The site on this target, a DUF3224 domain-containing protein from Tessaracoccus, poses a mixed chemical problem. Its strands display leucine, methionine and tyrosine among small alanines and glycines, while acidic side chains and loop backbone line the margins. A binder has to cover the nonpolar surface and still accommodate that polar rim.

Target sequence: MSEYRATFEVELLPTETVVEGTDRMNLTKTWSGDLEGTSHGTLVSAGDPAHGTAGYVAIERFTGTIAGRRGTVVFQQFATMDGGDAALYYEATPGSGTDELTGFRGSLELTVEDGVHSIVLRTGD

Starting design, a helical minibinder of 84 residues: NKKKKKKKKENKEELELFLKLMEEMIEEILEEVAKKYGEKIAKKAKKEINKVYIFIVIWWGDEDVIEDYKKLLLKIVKKVIEKN

Computed backbone of the complex, before any changes:
Amino acid sequence: MSEYRATFEVELLPTETVVEGTDRMNLTKTWSGDLEGTSHGTLVSAGDPAHGTAGYVAIERFTGTIAGRRGTVVFQQFATMDGGDAALYYEATPGSGTDELTGFRGSLELTVEDGVHSIVLRTGD
Amino acid sequence: NKKKKKKKKENKEELELFLKLMEEMIEEILEEVAKKYGEKIAKKAKKEINKVYIFIVIWWGDEDVIEDYKKLLLKIVKKVIEKN
Repeated sequence: MSEYRATFEVELLPTETVVEGTDRMNLTKTWSGDLEGTSHGTLVSAGDPAHGTAGYVAIERFTGTIAGRRGTVVFQQFATMDGGDAALYYEATPGSGTDELTGFRGSLELTVEDGVHSIVLRTGD
Repeated sequence: NKKKKKKKKENKEELELFLKLMEEMIEEILEEVAKKYGEKIAKKAKKEINKVYIFIVIWWGDEDVIEDYKKLLLKIVKKVIEKN
């Protein structure tokens, strides 16, 4: 198992919702570190986290390099908050890698401290 | 296009202000925790707050939302204190 580290800057732009009772945003990320490149994707959300319950799903396509390997790969997120307890699953979509990222598998751990979005990417090699 | 572009600029500035105010409030909360309960507990509280921060970014808002988040964060801190 290998660990890679990166940060990203993210822009979220509200867009037309498709499902009543949910909100949707388009996202763009610029990655620095062991992941270098950009992501484009969308996020669908529901709830009211200020009052303790919420959830969102997101999908994004990364384009660039991961540890020097060039290609694309899709990342997916599934997140819940209940009673202030939060959980986030953030993984590379199996089979989505292209070029040097063909067959890529991995999970992402997101931490946000002092406004910095930090990622530890763990791969199965 | 003019309406969308103006709204995007205003939302970015509003989000940046919101996040600055949230970070200042979190810092104040954690300073009080450190003073009353010590740095070890404050560090644990910070870790739990960091887990919810992405939700705060996604559901950002005005001053009323900031106050609601303060109540949420204080509940999270209370749970940390009670476990330690």

All structures were generated by modelling, and every effect on binding is a prediction from them, not a measurement.

The starting design rested mainly on its second helix. There Phe55 lay against the target's Pro49, Ala54, Tyr56, Ala79, Thr80 and Met81, with binder residues Ile54, Ile58 and Trp59 covering the surface alongside. From the third helix, Asp68 and Tyr69 met the target loop running from Pro49 to His51. Every change below was made to the binder and compared with the working design, the best up to that point.

Trial 1, Lys51Val/Phe55Thr/Asp68Met/Tyr69Met, was predicted to impair binding severely. The binder could no longer be placed reliably on the target. Threonine is too small to cover what Phe55 had covered, and the third helix's loop contacts were altered too, so the cause could not be narrowed to one position.

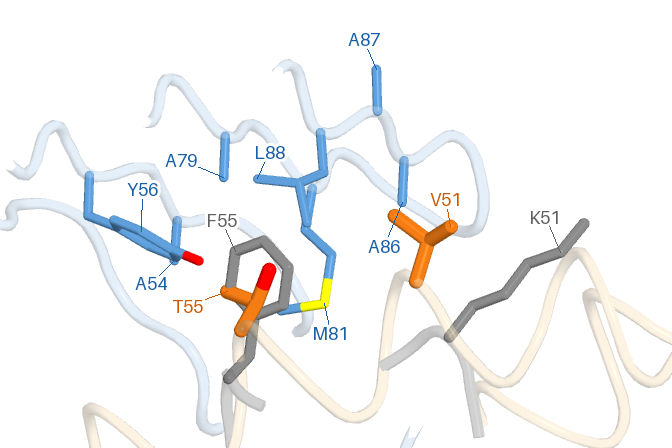
Phe55Thr and Lys51Val near target Tyr56, Met81 and Ala86, with old side chains gray, new ones orange and target residues blue. The close-ups each come from a single predicted structure, whose polar contacts are dashed; the discussion ignores those that don't recur across predictions.

Trial 2 made Phe55Gln alone and gave a far poorer predicted binder. Again no dependable bound arrangement emerged. A flexible amide had replaced a flat hydrophobic ring on a largely nonpolar patch, where it would probably give up water without finding good hydrogen-bond partners.

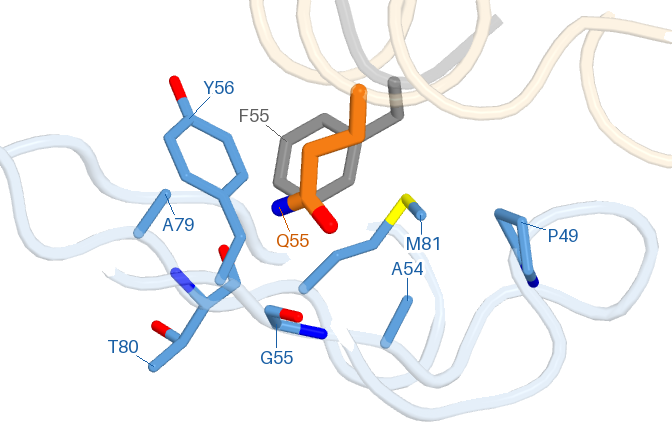
Phe55Gln beside target Ala54, Tyr56, Ala79 and Met81.

With Glu23Val/Asn50Glu/Phe55His/Ile58Thr in trial 3, the modelled interface deteriorated sharply. The binder shifted position. His55 kept much of the phenylalanine's footprint but was more polar, and Thr58 held target Leu43 while losing Tyr56. Glu50 hydrogen-bonded to the backbone of target Asp114 and Gly115, yet brought its negative charge close to that aspartate. Both a less hydrophobic centre and charge repulsion may have contributed.

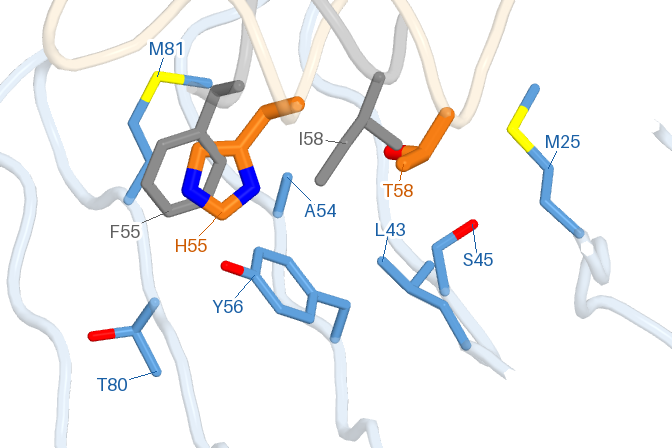
Phe55His and Ile58Thr near target Leu43, Tyr56 and Met81.

Trial 4, Glu23Arg/Lys46Arg/Asp68Pro/Leu72Asn, scored far below the working design. The model found no convincing way to seat it. Asp68 had rested on target His51, and Leu72 had grazed the neighbouring loops. Proline lacks the backbone NH that a helix uses for hydrogen bonding and may have distorted the third helix, though it was not tested alone.

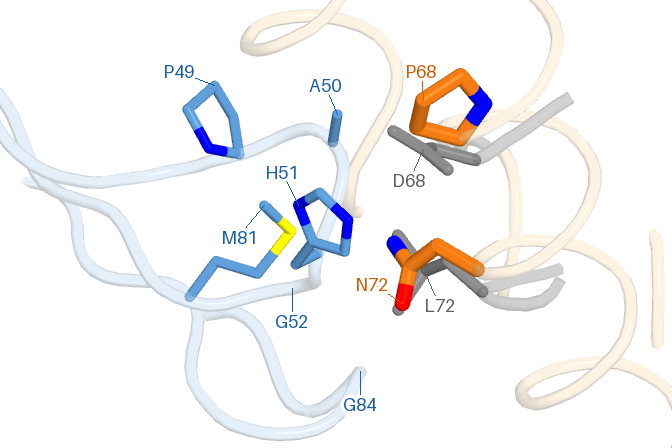
Leu72Asn and Asp68Pro near target Ala50, His51 and Gly52.

In trial 5, Lys8Asn/Ala34Glu/Lys35Glu/Trp59Phe left predicted binding about the same. Phe59 retained contact with target Ser45, Ala46, Pro49 and Ala54, but gave up the tryptophan's contact with Tyr56 and its hydrogen bond to the Gly47 backbone. Position 8 exchanged a salt bridge with target Glu11 for packing against Leu13. The new glutamates had no lasting target partners.

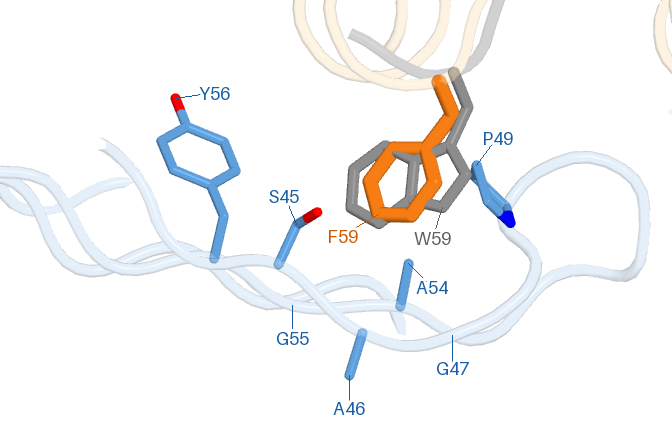
Trp59Phe beside target Ser45, Gly47 and Pro49.

Trial 6, Lys5Arg/Glu27Lys/Trp59Phe/Ile66Leu, was predicted to be harmless but no help. Only position 59 engaged the target, and phenylalanine settled much as in the previous trial. This suggested that an aromatic ring served there even without the indole's hydrogen bond.

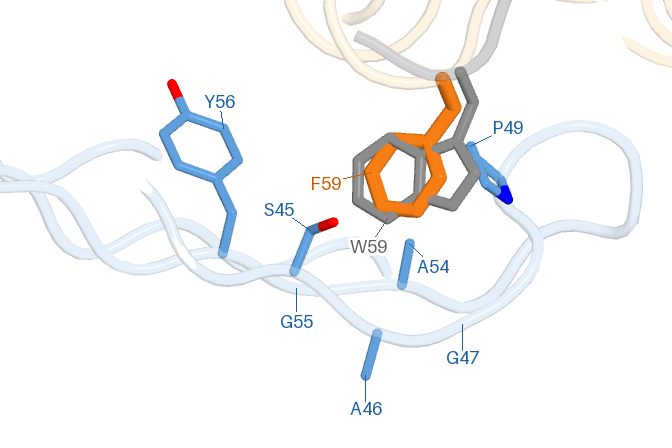
Trp59Phe with target Ala46, Gly47, Pro49 and Ala54.

Glu23Leu/Val52Leu/Phe55Ile/Ile58Leu, in trial 7, was predicted to be very harmful. No trustworthy complex was obtained, although every new side chain was hydrophobic. Val52 had touched target Met81, and Ile58 had lain on Leu43 and Tyr56. Reshaping these while replacing the flat Phe55 with a branched chain probably spoiled the fit.

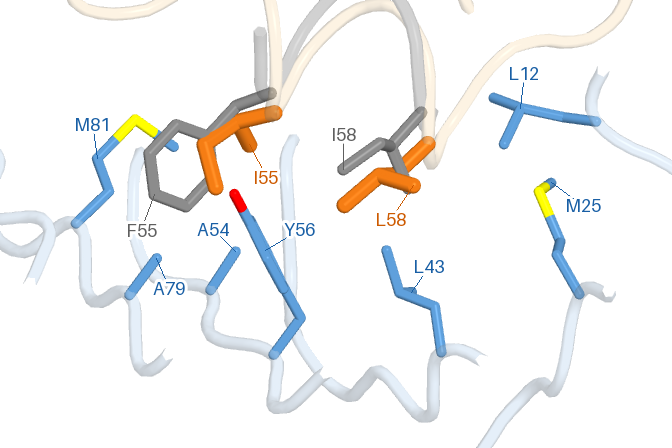
Phe55Ile and Ile58Leu near target Leu43, Tyr56 and Met81.

Trial 8 introduced Leu72Tyr, which was predicted to impair binding. Where leucine had only brushed the surface, tyrosine pressed against target Ala50, Gly52 and Met81 and hydrogen-bonded to the Gly84 backbone. Meanwhile, binder Trp59 lost its bond to target Gly47. The larger ring may have disturbed the seating nearby, but the contacts did not clearly explain the decline.

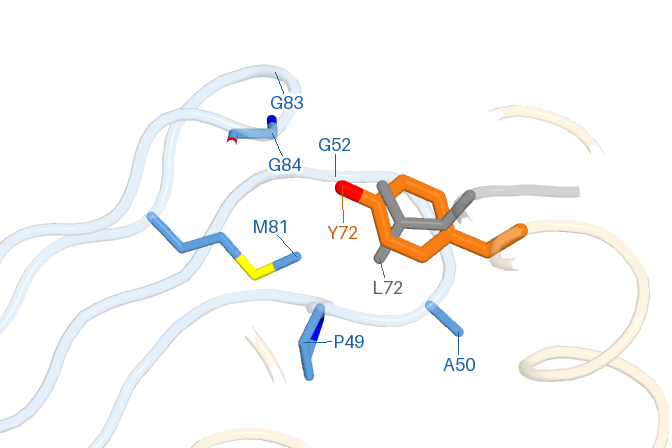
Leu72Tyr among target Ala50, Gly52, Met81 and Gly84.

Lys35Glu by itself, in trial 9, scored level with the working design. Neither side chain at this first-helix position engaged the target, which probably made the charge reversal immaterial.

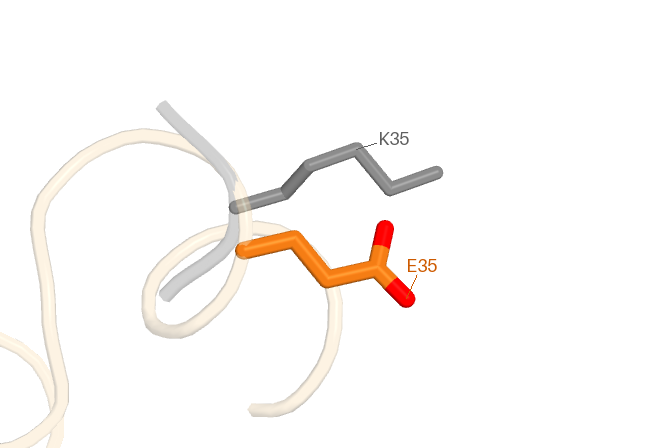
Lys35Glu, with no target residue near enough to draw.

Trial 10, Glu14Lys, made no appreciable difference to predicted binding. This position also lay in the first helix, without a steady target partner before or after.

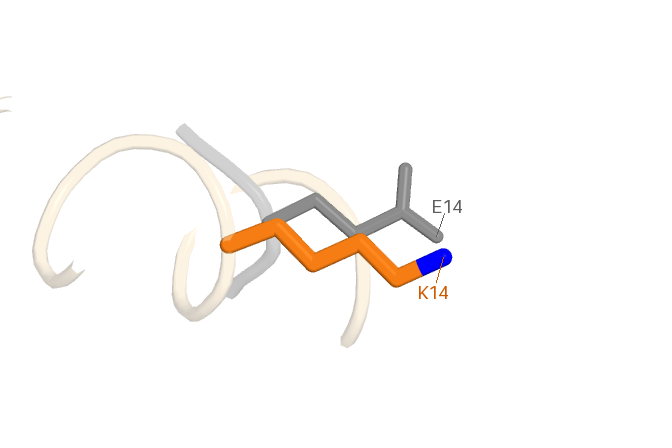
Glu14Lys, shown without target residues because none lies close.

In trial 11, Lys7Glu/Leu15Lys/Lys35Glu/Trp59Phe improved the modelled interface and became the working design. Phe59 covered target Ser45, Ala46, Pro49 and Ala54, Lys15 grazed target Leu12, and the glutamates stayed clear. Elsewhere, binder Lys46 formed a salt bridge with target Glu113 as Asn50 lost its hydrogen bond to that residue. Binder Ile54 gained target Val112, and Phe55 let go of Pro49. Lys35Glu and Trp59Phe had appeared together in trial 5 without benefit, and no single change could be credited.

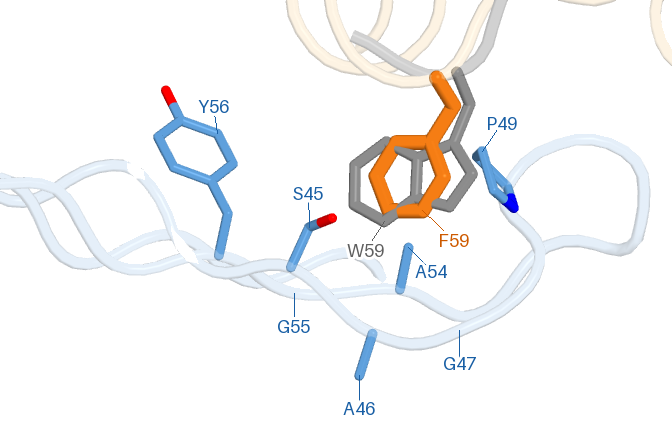
Trp59Phe against target Ser45, Ala46, Pro49 and Ala54.

Trial 12, Glu23Pro/Glu35Lys/Lys46Arg/Phe59Trp, yielded a poorer predicted binder. Tryptophan recovered its hydrogen bond to target Gly47, but Pro23 lost the glutamate's bond to the target's Gly115 backbone, and Arg46 did not maintain the salt bridge to Glu113. Binder Asp68 also left target His51. These losses, or strain from proline in the first helix, may have accounted for the result.

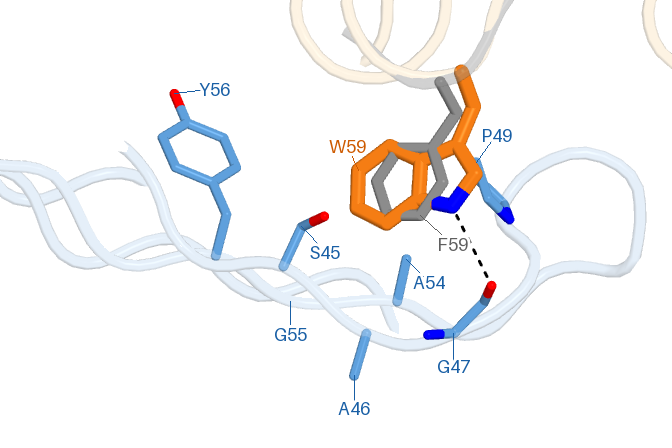
Phe59Trp beside target Ala46, Gly47 and Pro49.

Glu48Lys, in trial 13, was predicted to improve binding and was carried into the working design. The glutamate on the second helix had had no stable partner, and the lysine only just reached target Asp85. Replacing a negative charge with a positive one near that acid plausibly helped even without a salt bridge. Binder Asn50 also regained its bond to target Glu113, Glu23 settled against Asp114, and Phe55 extended to Ala86, while Ile54 lost Val112.

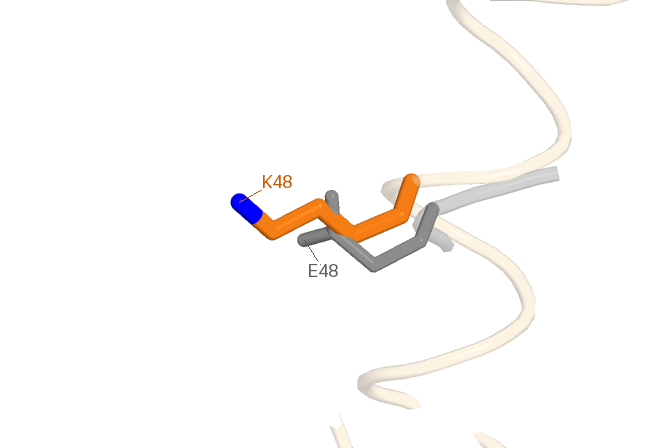
Glu48Lys, with no target residue within drawing range.

Trial 14, Leu72Lys, was predicted to be harmful. Both side chains lay against target Gly52, so the contacts offered little explanation. Together with the tyrosine result, this suggested that the gap beside these loops suited a compact nonpolar residue better than a longer one with a polar tip.

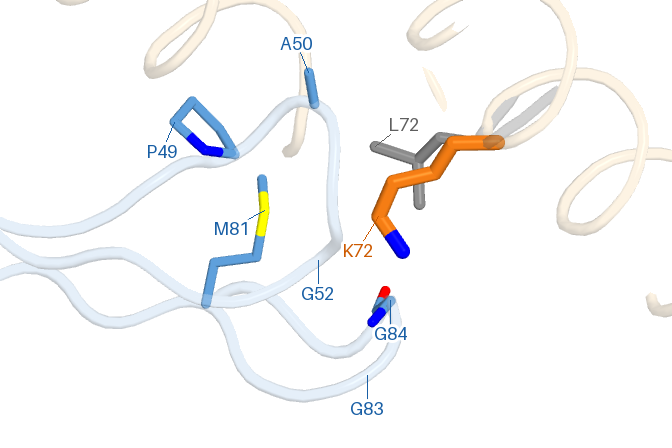
Leu72Lys near target Gly52, Met81 and Gly84.

The modelled interface deteriorated with Lys48Arg/Phe55Leu/Val65Pro/Ile76Leu in trial 15. Arg48 made a salt bridge with target Asp85, and position 76 moved from target Gly84 to Asp85. However, Leu55 no longer reached target Thr80 or Ala86, and Pro65 introduced a helix breaker into the third helix. Binder Asn50 and Asp68 lost their hydrogen bonds, and Ile54 left target Tyr56. The new ion pair apparently could not compensate.

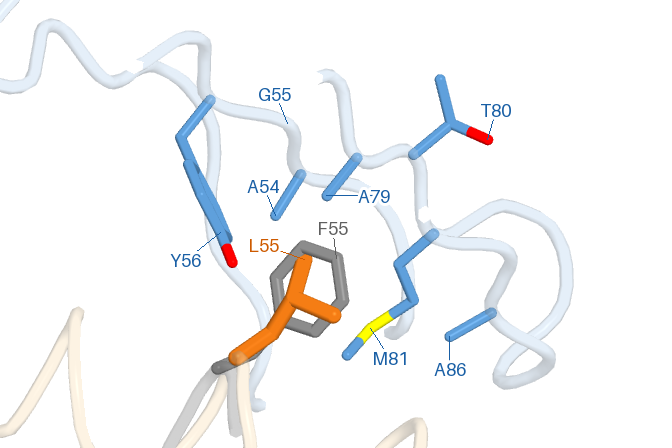
Phe55Leu among target Tyr56, Thr80, Met81 and Ala86.

Trial 16, Asn50Asp, scored about the same as the working design. Aspartate gave up the asparagine's contact with target Thr111 and its hydrogen bond to Glu113, while binder Lys48 formed a salt bridge with target Asp85. Either these effects offset each other or the hydrogen bond was worth little.

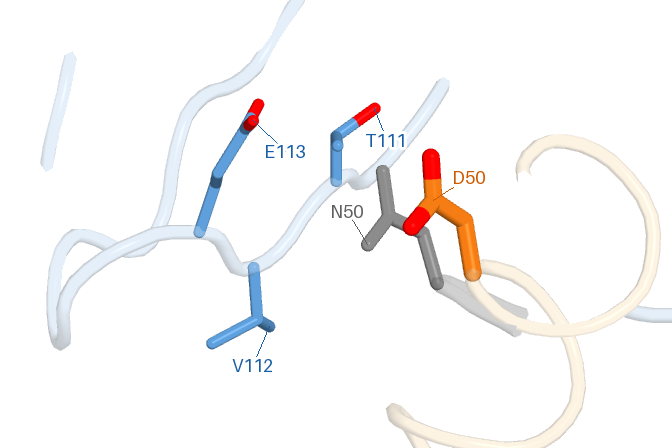
Asn50Asp near target Thr111, Val112 and Glu113.

Glu39Lys, in trial 17, left predicted binding essentially unchanged. Though on the second helix, this position had no persistent target contact with either charge, so added positive charge did not appear useful in itself.

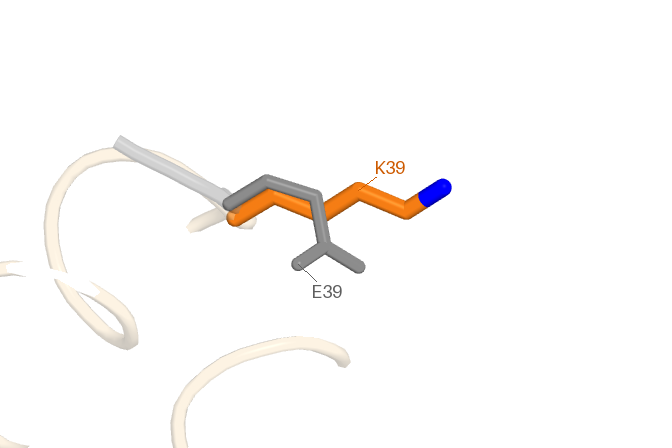
Glu39Lys, too far from the target for any of its residues to be drawn.

The best design overall came from trial 13 and carried Lys7Glu/Leu15Lys/Lys35Glu/Glu48Lys/Trp59Phe. It was a better predicted binder than the start, with a confidently modelled interface.

Final design: NKKKKKEKKENKEEKELFLKLMEEMIEEILEEVAEKYGEKIAKKAKKKINKVYIFIVIFWGDEDVIEDYKKLLLKIVKKVIEKN

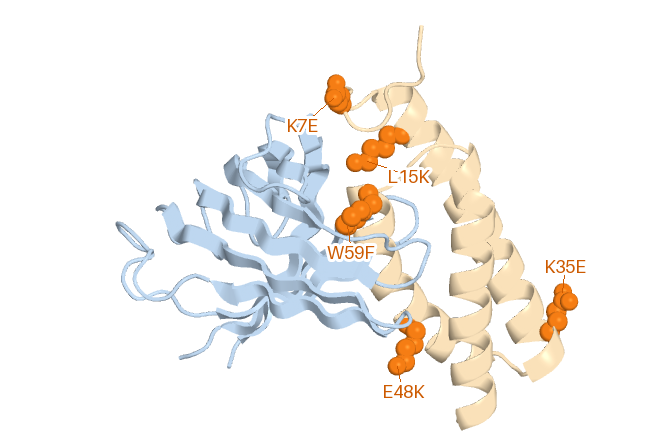
The final complex, with the target pale blue, the binder pale orange and side chains that differ from the start as orange spheres.

The predictions favored a hydrophobic second helix centred on binder Phe55, spread across target Ala54, Tyr56, Ala79 and Met81. Every design that replaced it scored lower, though only glutamine was tried alone. Binder Val52, Tyr53, Ile54 and Ile58 supplied the surrounding packing, and position 59 accepted either phenylalanine or tryptophan near target Pro49. On the third helix, Asp68 and Tyr69 held the target's Pro49 to His51 loop, and position 72 preferred leucine to tyrosine or lysine.

At the acidic rim, the predictions favored lysine over glutamate at binder position 48, near target Asp85. The best design also paired Lys46 with target Glu113 and Glu23 with the Gly115 backbone, while position 50 tolerated asparagine or aspartate. Charge reversals away from the target made little difference. The changes to avoid were polar or smaller replacements for the central ring and, less certainly, prolines within the helices.